Biochemist: The target is large ribosomal subunit protein uL22 from Rickettsia bellii: MVQENKNFATAKAKSIRVSPRKLNLVAAFIRNMKVSEALVQLTFSPKRISKVVKACLQSAVANAENNLGLDIDRLVITNATVGKALVMKRVMPRAKGRATRINKFFSNLYITVTEKEDN

The starting nanobody, numbered sequentially, is: QVQLQESGGGLVQAGGSLRLSCTTSGFLDDDDVMSWFRQAPGEEREFVGEILIDTDITRYADSVKGRFTISRDNAKNTFYLQMNSLKTEDTAVYYCARRSVYASSLDEENYDPWGQGTQVTVSS

Modelled complex:
Amino acid sequence: MVQENKNFATAKAKSIRVSPRKLNLVAAFIRNMKVSEALVQLTFSPKRISKVVKACLQSAVANAENNLGLDIDRLVITNATVGKALVMKRVMPRAKGRATRINKFFSNLYITVTEKEDN
Amino acid sequence: QVQLQESGGGLVQAGGSLRLSCTTSGFLDDDDVMSWFRQAPGEEREFVGEILIDTDITRYADSVKGRFTISRDNAKNTFYLQMNSLKTEDTAVYYCARRSVYASSLDEENYDPWGQGTQVTVSS
Repeated sequence: MVQENKNFATAKAKSIRVSPRKLNLVAAFIRNMKVSEALVQLTFSPKRISKVVKACLQSAVANAENNLGLDIDRLVITNATVGKALVMKRVMPRAKGRATRINKFFSNLYITVTEKEDN
Repeated sequence: QVQLQESGGGLVQAGGSLRLSCTTSGFLDDDDVMSWFRQAPGEEREFVGEILIDTDITRYADSVKGRFTISRDNAKNTFYLQMNSLKTEDTAVYYCARRSVYASSLDEENYDPWGQGTQVTVSS
């Protein structure tokens, strides 16, 4: 009999309206933090980026707890990666027939939380 | 090139408070992390806490969590370590250091530069 005993859970946030570079600064910083501490620190940050990262992290934690029964107090962020998703190129009409190009960057965020020993 | 200068160390009684400063001689990039370390005599250098420049997100060692707070003053390029409820085991030389957010926080070689340190002594 093959058992799948997972000690990790993932979440993906697609099409986040944030530049990949800015999102990756936060992702890199929280990598390897205890989930409990990361949630507190992301909550105290007033930046919109922090709220986006917190939401994705909460989804990974919910998956770990609800689907796998993992202990939240033992979860560590073992992966936090960012992908470039979509660049929407827009043209805004202007007076006298001129047009302005506008680029809109979208990102994907991937978070993995893993249950680790407290020691 | 950036240079770091710690100040604010001194003698304080247990239960007291002290605020350390780390002043930079240049501008930091948004992918920089400013970290505080301490080293007691005969011990290895110990991580205390750090702050991500772009977002001001912080993290702390378990031994100081709830007692120490890191903040900064953008106008003065100064970072603070507010130390409350001090214990005698907090006695050490305190250093500030910079790393890239993309470099591992566990490897002391990833920090450049380091400050020269400021002594904190907590008496009973």

Structural biologist: All structures and outcomes here are computed predictions, unverified by experiment.

Biochemist: Does R59E in the binder improve binding, or is it a liability?

Structural biologist: It's a large predicted liability. Arg59 in CDR2 rests against the target's Phe29 and Met33, whereas the mutant has no reliable pose. Shorter, oppositely charged glutamate probably covers that nonpolar patch poorly.

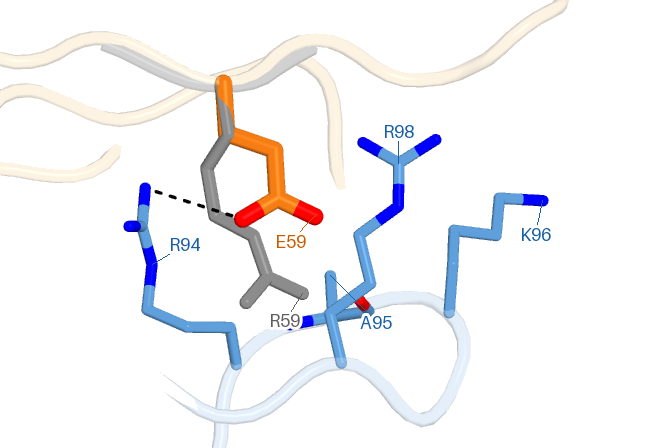
R59E, with the old binder overlaid on the new pose: old side chain gray, new orange, and target Arg94, Ala95, Lys96 and Arg98 blue. In every panel, a dashed line is a polar contact in that particular model; only those that persist from model to model count as bonds in the text.

Biochemist: How does D30Y with R59L fare against the starting design?

Structural biologist: Far worse in the model, with no dependable placement. The pair removes both Arg59 and CDR1's Asp30, which forms salt bridges with target Arg21 and Lys22. Either loss could be responsible.

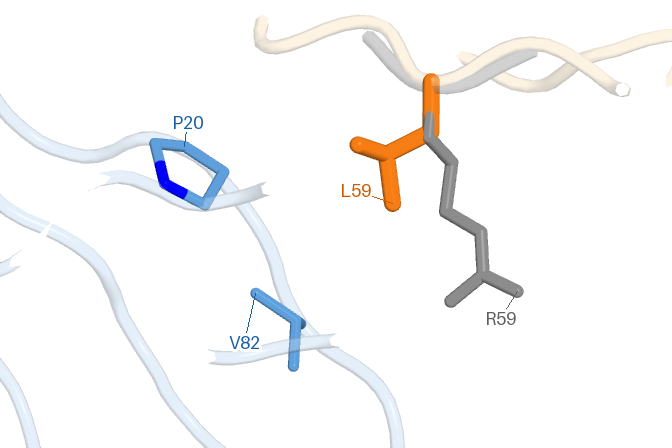
R59L, with the old binder overlaid on the new pose, and target Pro20 and Val82.

Biochemist: What is the expected outcome of D54Y?

Structural biologist: Improved binding is predicted, so it's carried forward. Asp54 in CDR2 pairs with target Lys22 and touches Leu25. Tyrosine gives up the salt bridge but lies against Lys22, Leu25, Val26, Lys47 and Ile49. Its ring plausibly suits these aliphatic side chains and lysine stems, outweighing losses that include the bridge from binder Asp30 to Arg21.

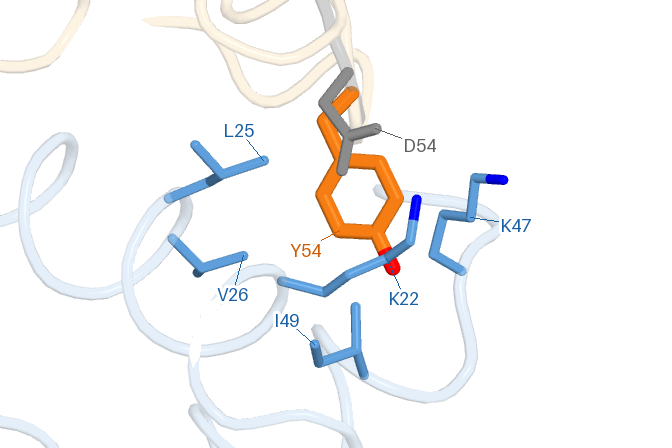
D54Y with target Lys22, Leu25, Val26, Lys47 and Ile49.

Biochemist: Does adding L52H gain or lose affinity?

Structural biologist: It's predicted to lose a great deal. Leu52 in CDR2 sits against target Phe29. Histidine reaches Leu25 too, but binder Tyr54 loses Val26, and Arg59 stops leaning on Phe29. A polar ring may fit this greasy spot badly and disturb its neighbors.

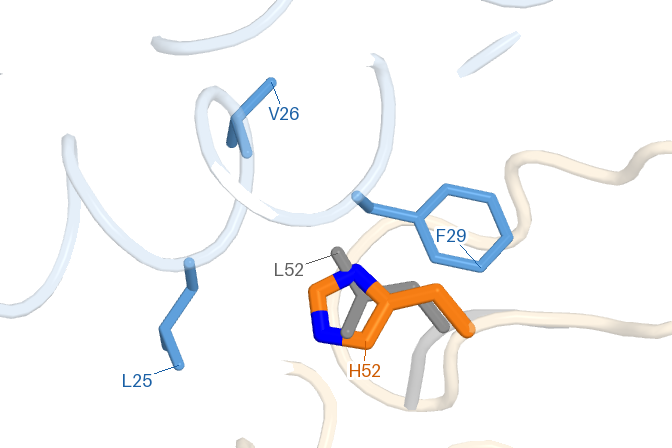
L52H with target Leu25, Val26 and Phe29.

Biochemist: Is I57G an improvement or a liability?

Structural biologist: A predicted liability. Ile57 in CDR2 nestles against target Phe29, Gln41 and Leu42, while glycine only grazes the first two. Binder Thr55 also loses its backbone hydrogen bond to Ser45, so removing the side chain may loosen the loop.

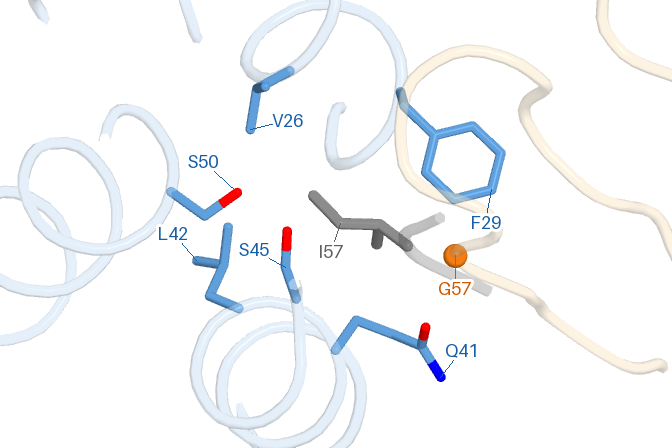
I57G with target Phe29, Gln41, Leu42 and Ser45.

Biochemist: How does Y54D with I57M compare with the best design so far?

Structural biologist: It's predicted to fare worse. Methionine retains isoleucine's target partners, Phe29, Gln41 and Leu42. Aspartate regains the Lys22 salt bridge but surrenders Val26 and Ile49. I suspect the missing ring, given the earlier D54Y result, though methionine may contribute.

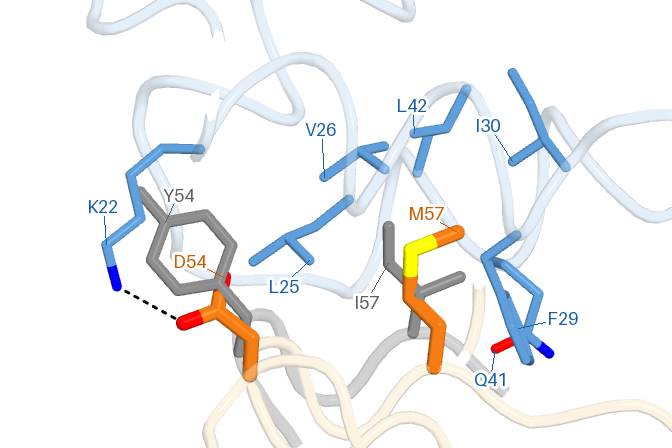
Y54D and I57M with target Lys22, Leu25, Phe29, Gln41 and Leu42.

Biochemist: What should we expect from D30L?

Structural biologist: A slight drop in predicted binding. In this comparison Asp30 only brushes target Leu25, and leucine merely skims Arg21, Lys22 and Leu25. It buries little, and an acid may be better suited beside two basic residues.

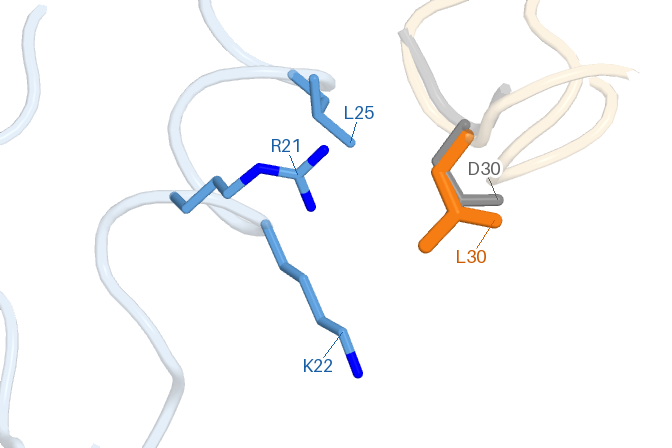
D30L with target Arg21, Lys22 and Leu25.

Biochemist: Tell me whether the mutant with L52Y and R59I gains or loses affinity.

Structural biologist: Predicted affinity falls sharply, and no trustworthy pose emerges. Both original residues contact target Phe29, and Arg59 also hydrogen-bonds to its backbone. Isoleucine's side chain cannot make that bond, and tyrosine may crowd the site, but their effects can't be separated.

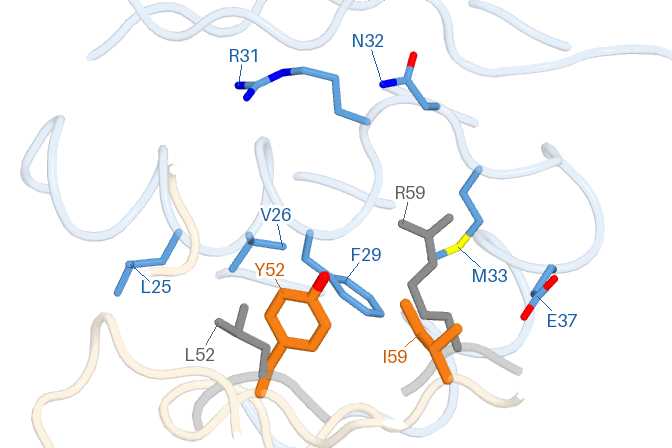
L52Y and R59I with target Leu25, Phe29, Arg31 and Met33.

Biochemist: Do D56S and T58A together help or hurt?

Structural biologist: They improve predicted binding, and both are kept. In CDR2, Asp56 has no stable target contact, and serine just brushes target Pro46. Thr58 hydrogen-bonds to target Gln41, while alanine holds that partner through a backbone bond, so the hydroxyl appears dispensable. This mutant alone can't tell us which mutation helps.

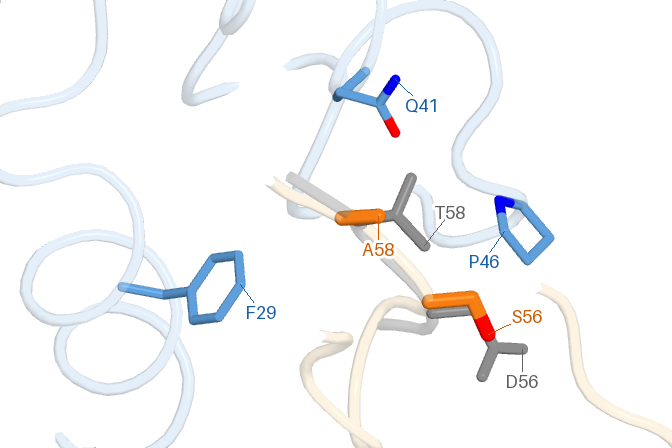
D56S and T58A with target Phe29, Gln41 and Pro46.

Biochemist: How does Y54F with I57G fare?

Structural biologist: About equally in the model, so neither is adopted. Phenylalanine meets the same target residues as tyrosine, suggesting the ring does the work. Glycine again gives up target Leu42, while binder Arg59 gains a salt bridge to Glu37. The contacts don't settle why the pair breaks even.

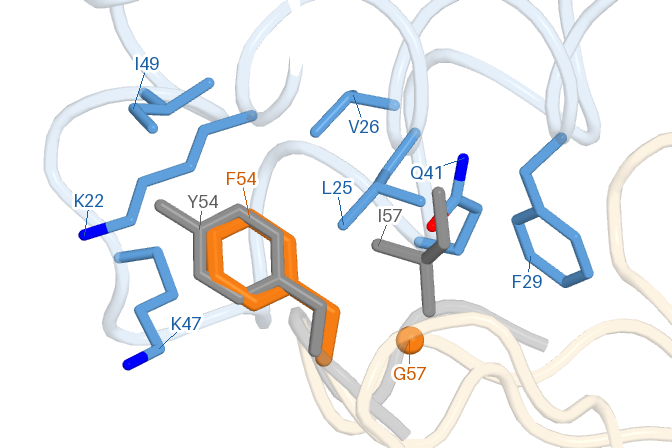
Y54F and I57G with target Lys22, Leu25, Phe29, Gln41 and Ile49.

Biochemist: What is the likely outcome of I57Q?

Structural biologist: Binding is predicted to be much weaker. Glutamine keeps isoleucine's target partners, adds Ser45 and hydrogen-bonds to Ser50. However, binder Arg59 loses its bonds to the backbone of Phe29 and Arg31. Burying an amide beside Phe29 and Leu42 may cost more than the new bond repays.

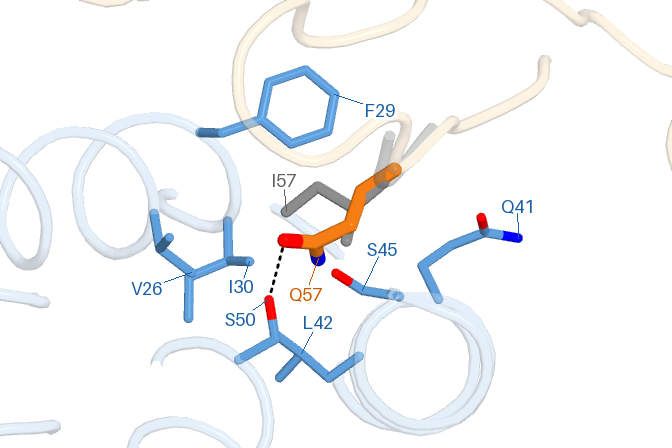
I57Q with target Phe29, Gln41, Leu42, Ser45 and Ser50.

Biochemist: Does the reversion A58T gain or lose affinity?

Structural biologist: It's expected to lose affinity. Either residue bonds to target Gln41, though with threonine, binder Asp30 loses its bridge to Lys22. Because Ser56 stays, this shows that alanine itself is favored here. The local contacts don't explain why.

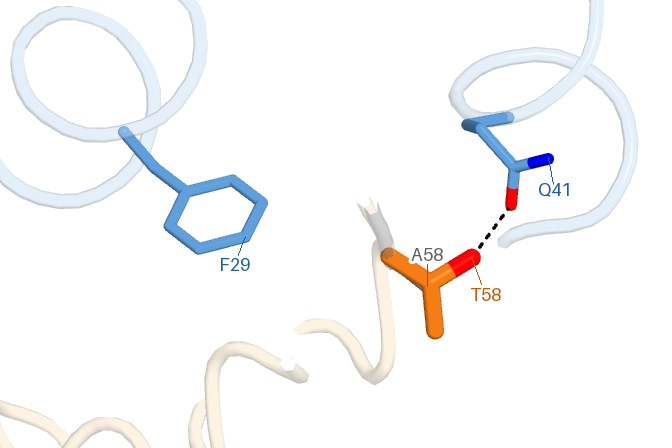
A58T with target Phe29 and Gln41.

Biochemist: Is combining I57G and A58T a benefit or a liability?

Structural biologist: A liability, by prediction. Threonine maintains hydrogen bonding to target Gln41, but glycine leaves Leu42 and scarcely reaches Phe29. Binder Thr55 and Arg59 lose their bonds to Ser45 and Phe29, respectively. Each mutation has been unfavorable alone, so both may contribute.

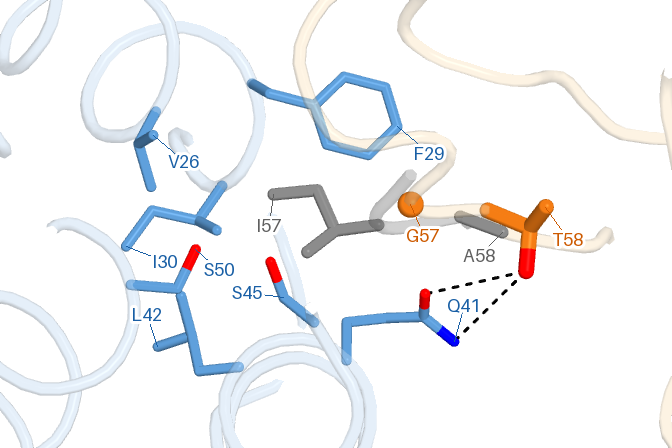
I57G and A58T with target Phe29, Gln41, Leu42 and Ser45.

Biochemist: How does Y54W compare with the best design so far?

Structural biologist: It's modelled as worse. Tryptophan preserves most of tyrosine's contacts but misses target Val26, and binder Ile57 comes away from Gln41 and Leu42. The larger ring may keep the rest of CDR2 from seating properly.

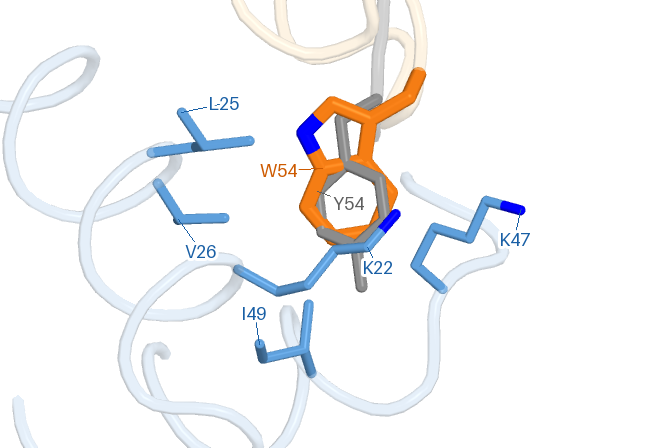
Y54W with target Lys22, Leu25, Val26, Lys47 and Ile49.

Biochemist: What do you expect from Y102I?

Structural biologist: Improved binding is expected, and it's carried forward. Tyr102 in CDR3 rests on target Leu25 and Ala28, whereas isoleucine only skims Asn24. Meanwhile, binder Asp31 gains a salt bridge to Arg21 and contact with Leu25. The benefit may be indirect, with the smaller side chain letting CDR1 settle closer.

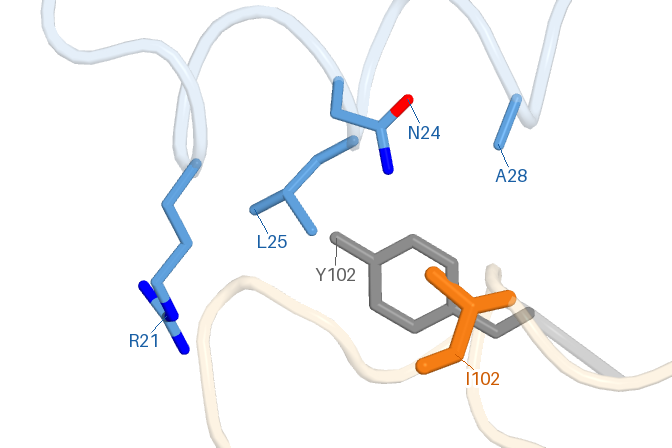
Y102I with target Arg21, Asn24, Leu25 and Ala28.

Biochemist: Does L52M with I102L gain or lose affinity?

Structural biologist: Neither; predicted affinity is about unchanged, so the pair isn't kept. Met52 extends from target Phe29 to Leu25 and Val26, and Leu102 also reaches Leu25. But binder Tyr54 loses Leu25 and Val101 loses Ala28, so the nonpolar contact seems simply redistributed.

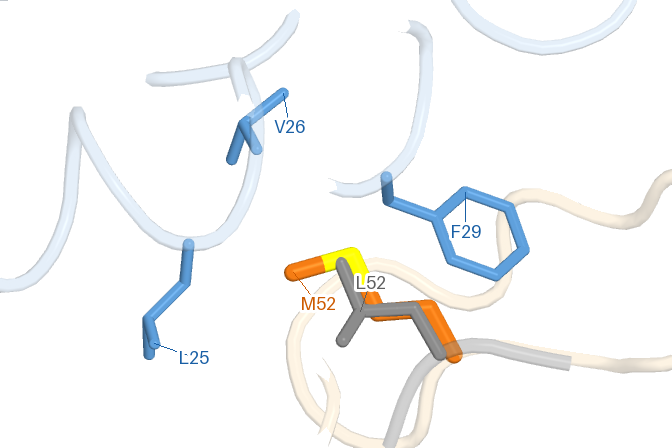
L52M with target Leu25, Val26 and Phe29.

Biochemist: Does I57G help or hurt with Ser56, Ala58 and Ile102 in place?

Structural biologist: It's predicted to hurt badly. Isoleucine's close fit against target Phe29, Gln41 and Leu42 gives way to glancing contacts. Binder Asp30 and Asp31 lose their salt bridges, and Ala58 its bond to Gln41. A new bridge from Arg59 to target Glu37 apparently cannot compensate.

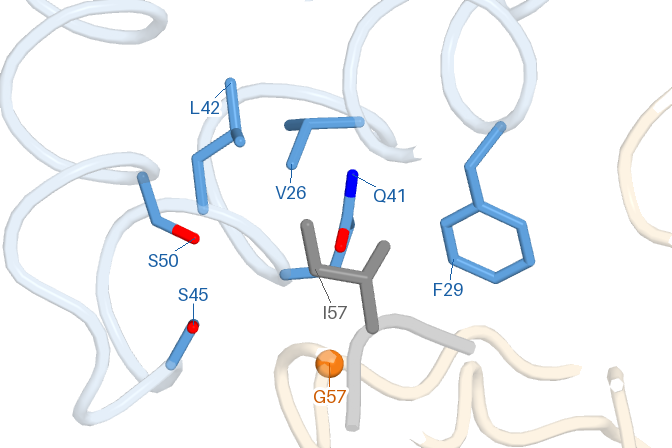
I57G with target Phe29, Gln41, Leu42 and Ser45.

Biochemist: Which design is best overall?

Structural biologist: The one carrying D54Y, D56S, T58A and Y102I, which has a confidently modelled interface and is predicted to be far better than the start: QVQLQESGGGLVQAGGSLRLSCTTSGFLDDDDVMSWFRQAPGEEREFVGEILIYTSIARYADSVKGRFTISRDNAKNTFYLQMNSLKTEDTAVYYCARRSVIASSLDEENYDPWGQGTQVTVSS

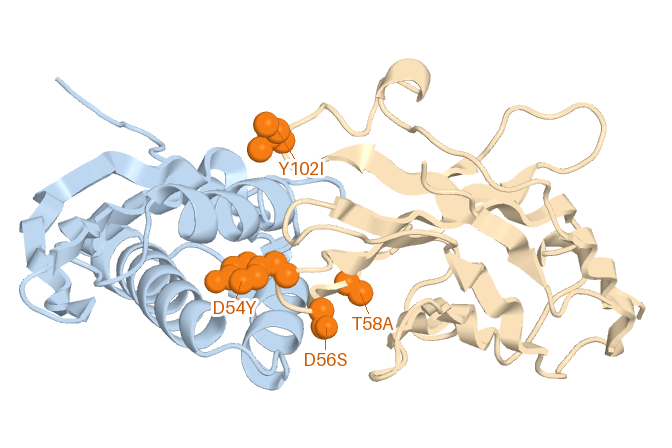
The final complex, with the target pale blue, the binder pale orange and side chains differing from the start as orange spheres.

Biochemist: So what does this target want from a binder?

Structural biologist: The predictions favor well-fitted nonpolar cover around target Leu25, Val26, Phe29 and Leu42, supplied mainly by CDR2. On the binder, that means tyrosine at 54, isoleucine at 57 and leucine at 52. Phe54 and Met52 may be tolerated, but each appears only in a double mutant. Alanine is preferred to threonine at 58, and isoleucine to tyrosine at 102.

Around that core, they favor keeping Arg59, which both covers target Phe29 and Met33 and bonds to the target's backbone, along with acids at 30 and 31 facing target Lys22 and Arg21. They argue against glutamate at 59, oversized tryptophan at 54 and, in most backgrounds, glycine at 57. They also disfavor polar histidine at 52 and glutamine at 57, even though both touch more of the target than the residues they replace.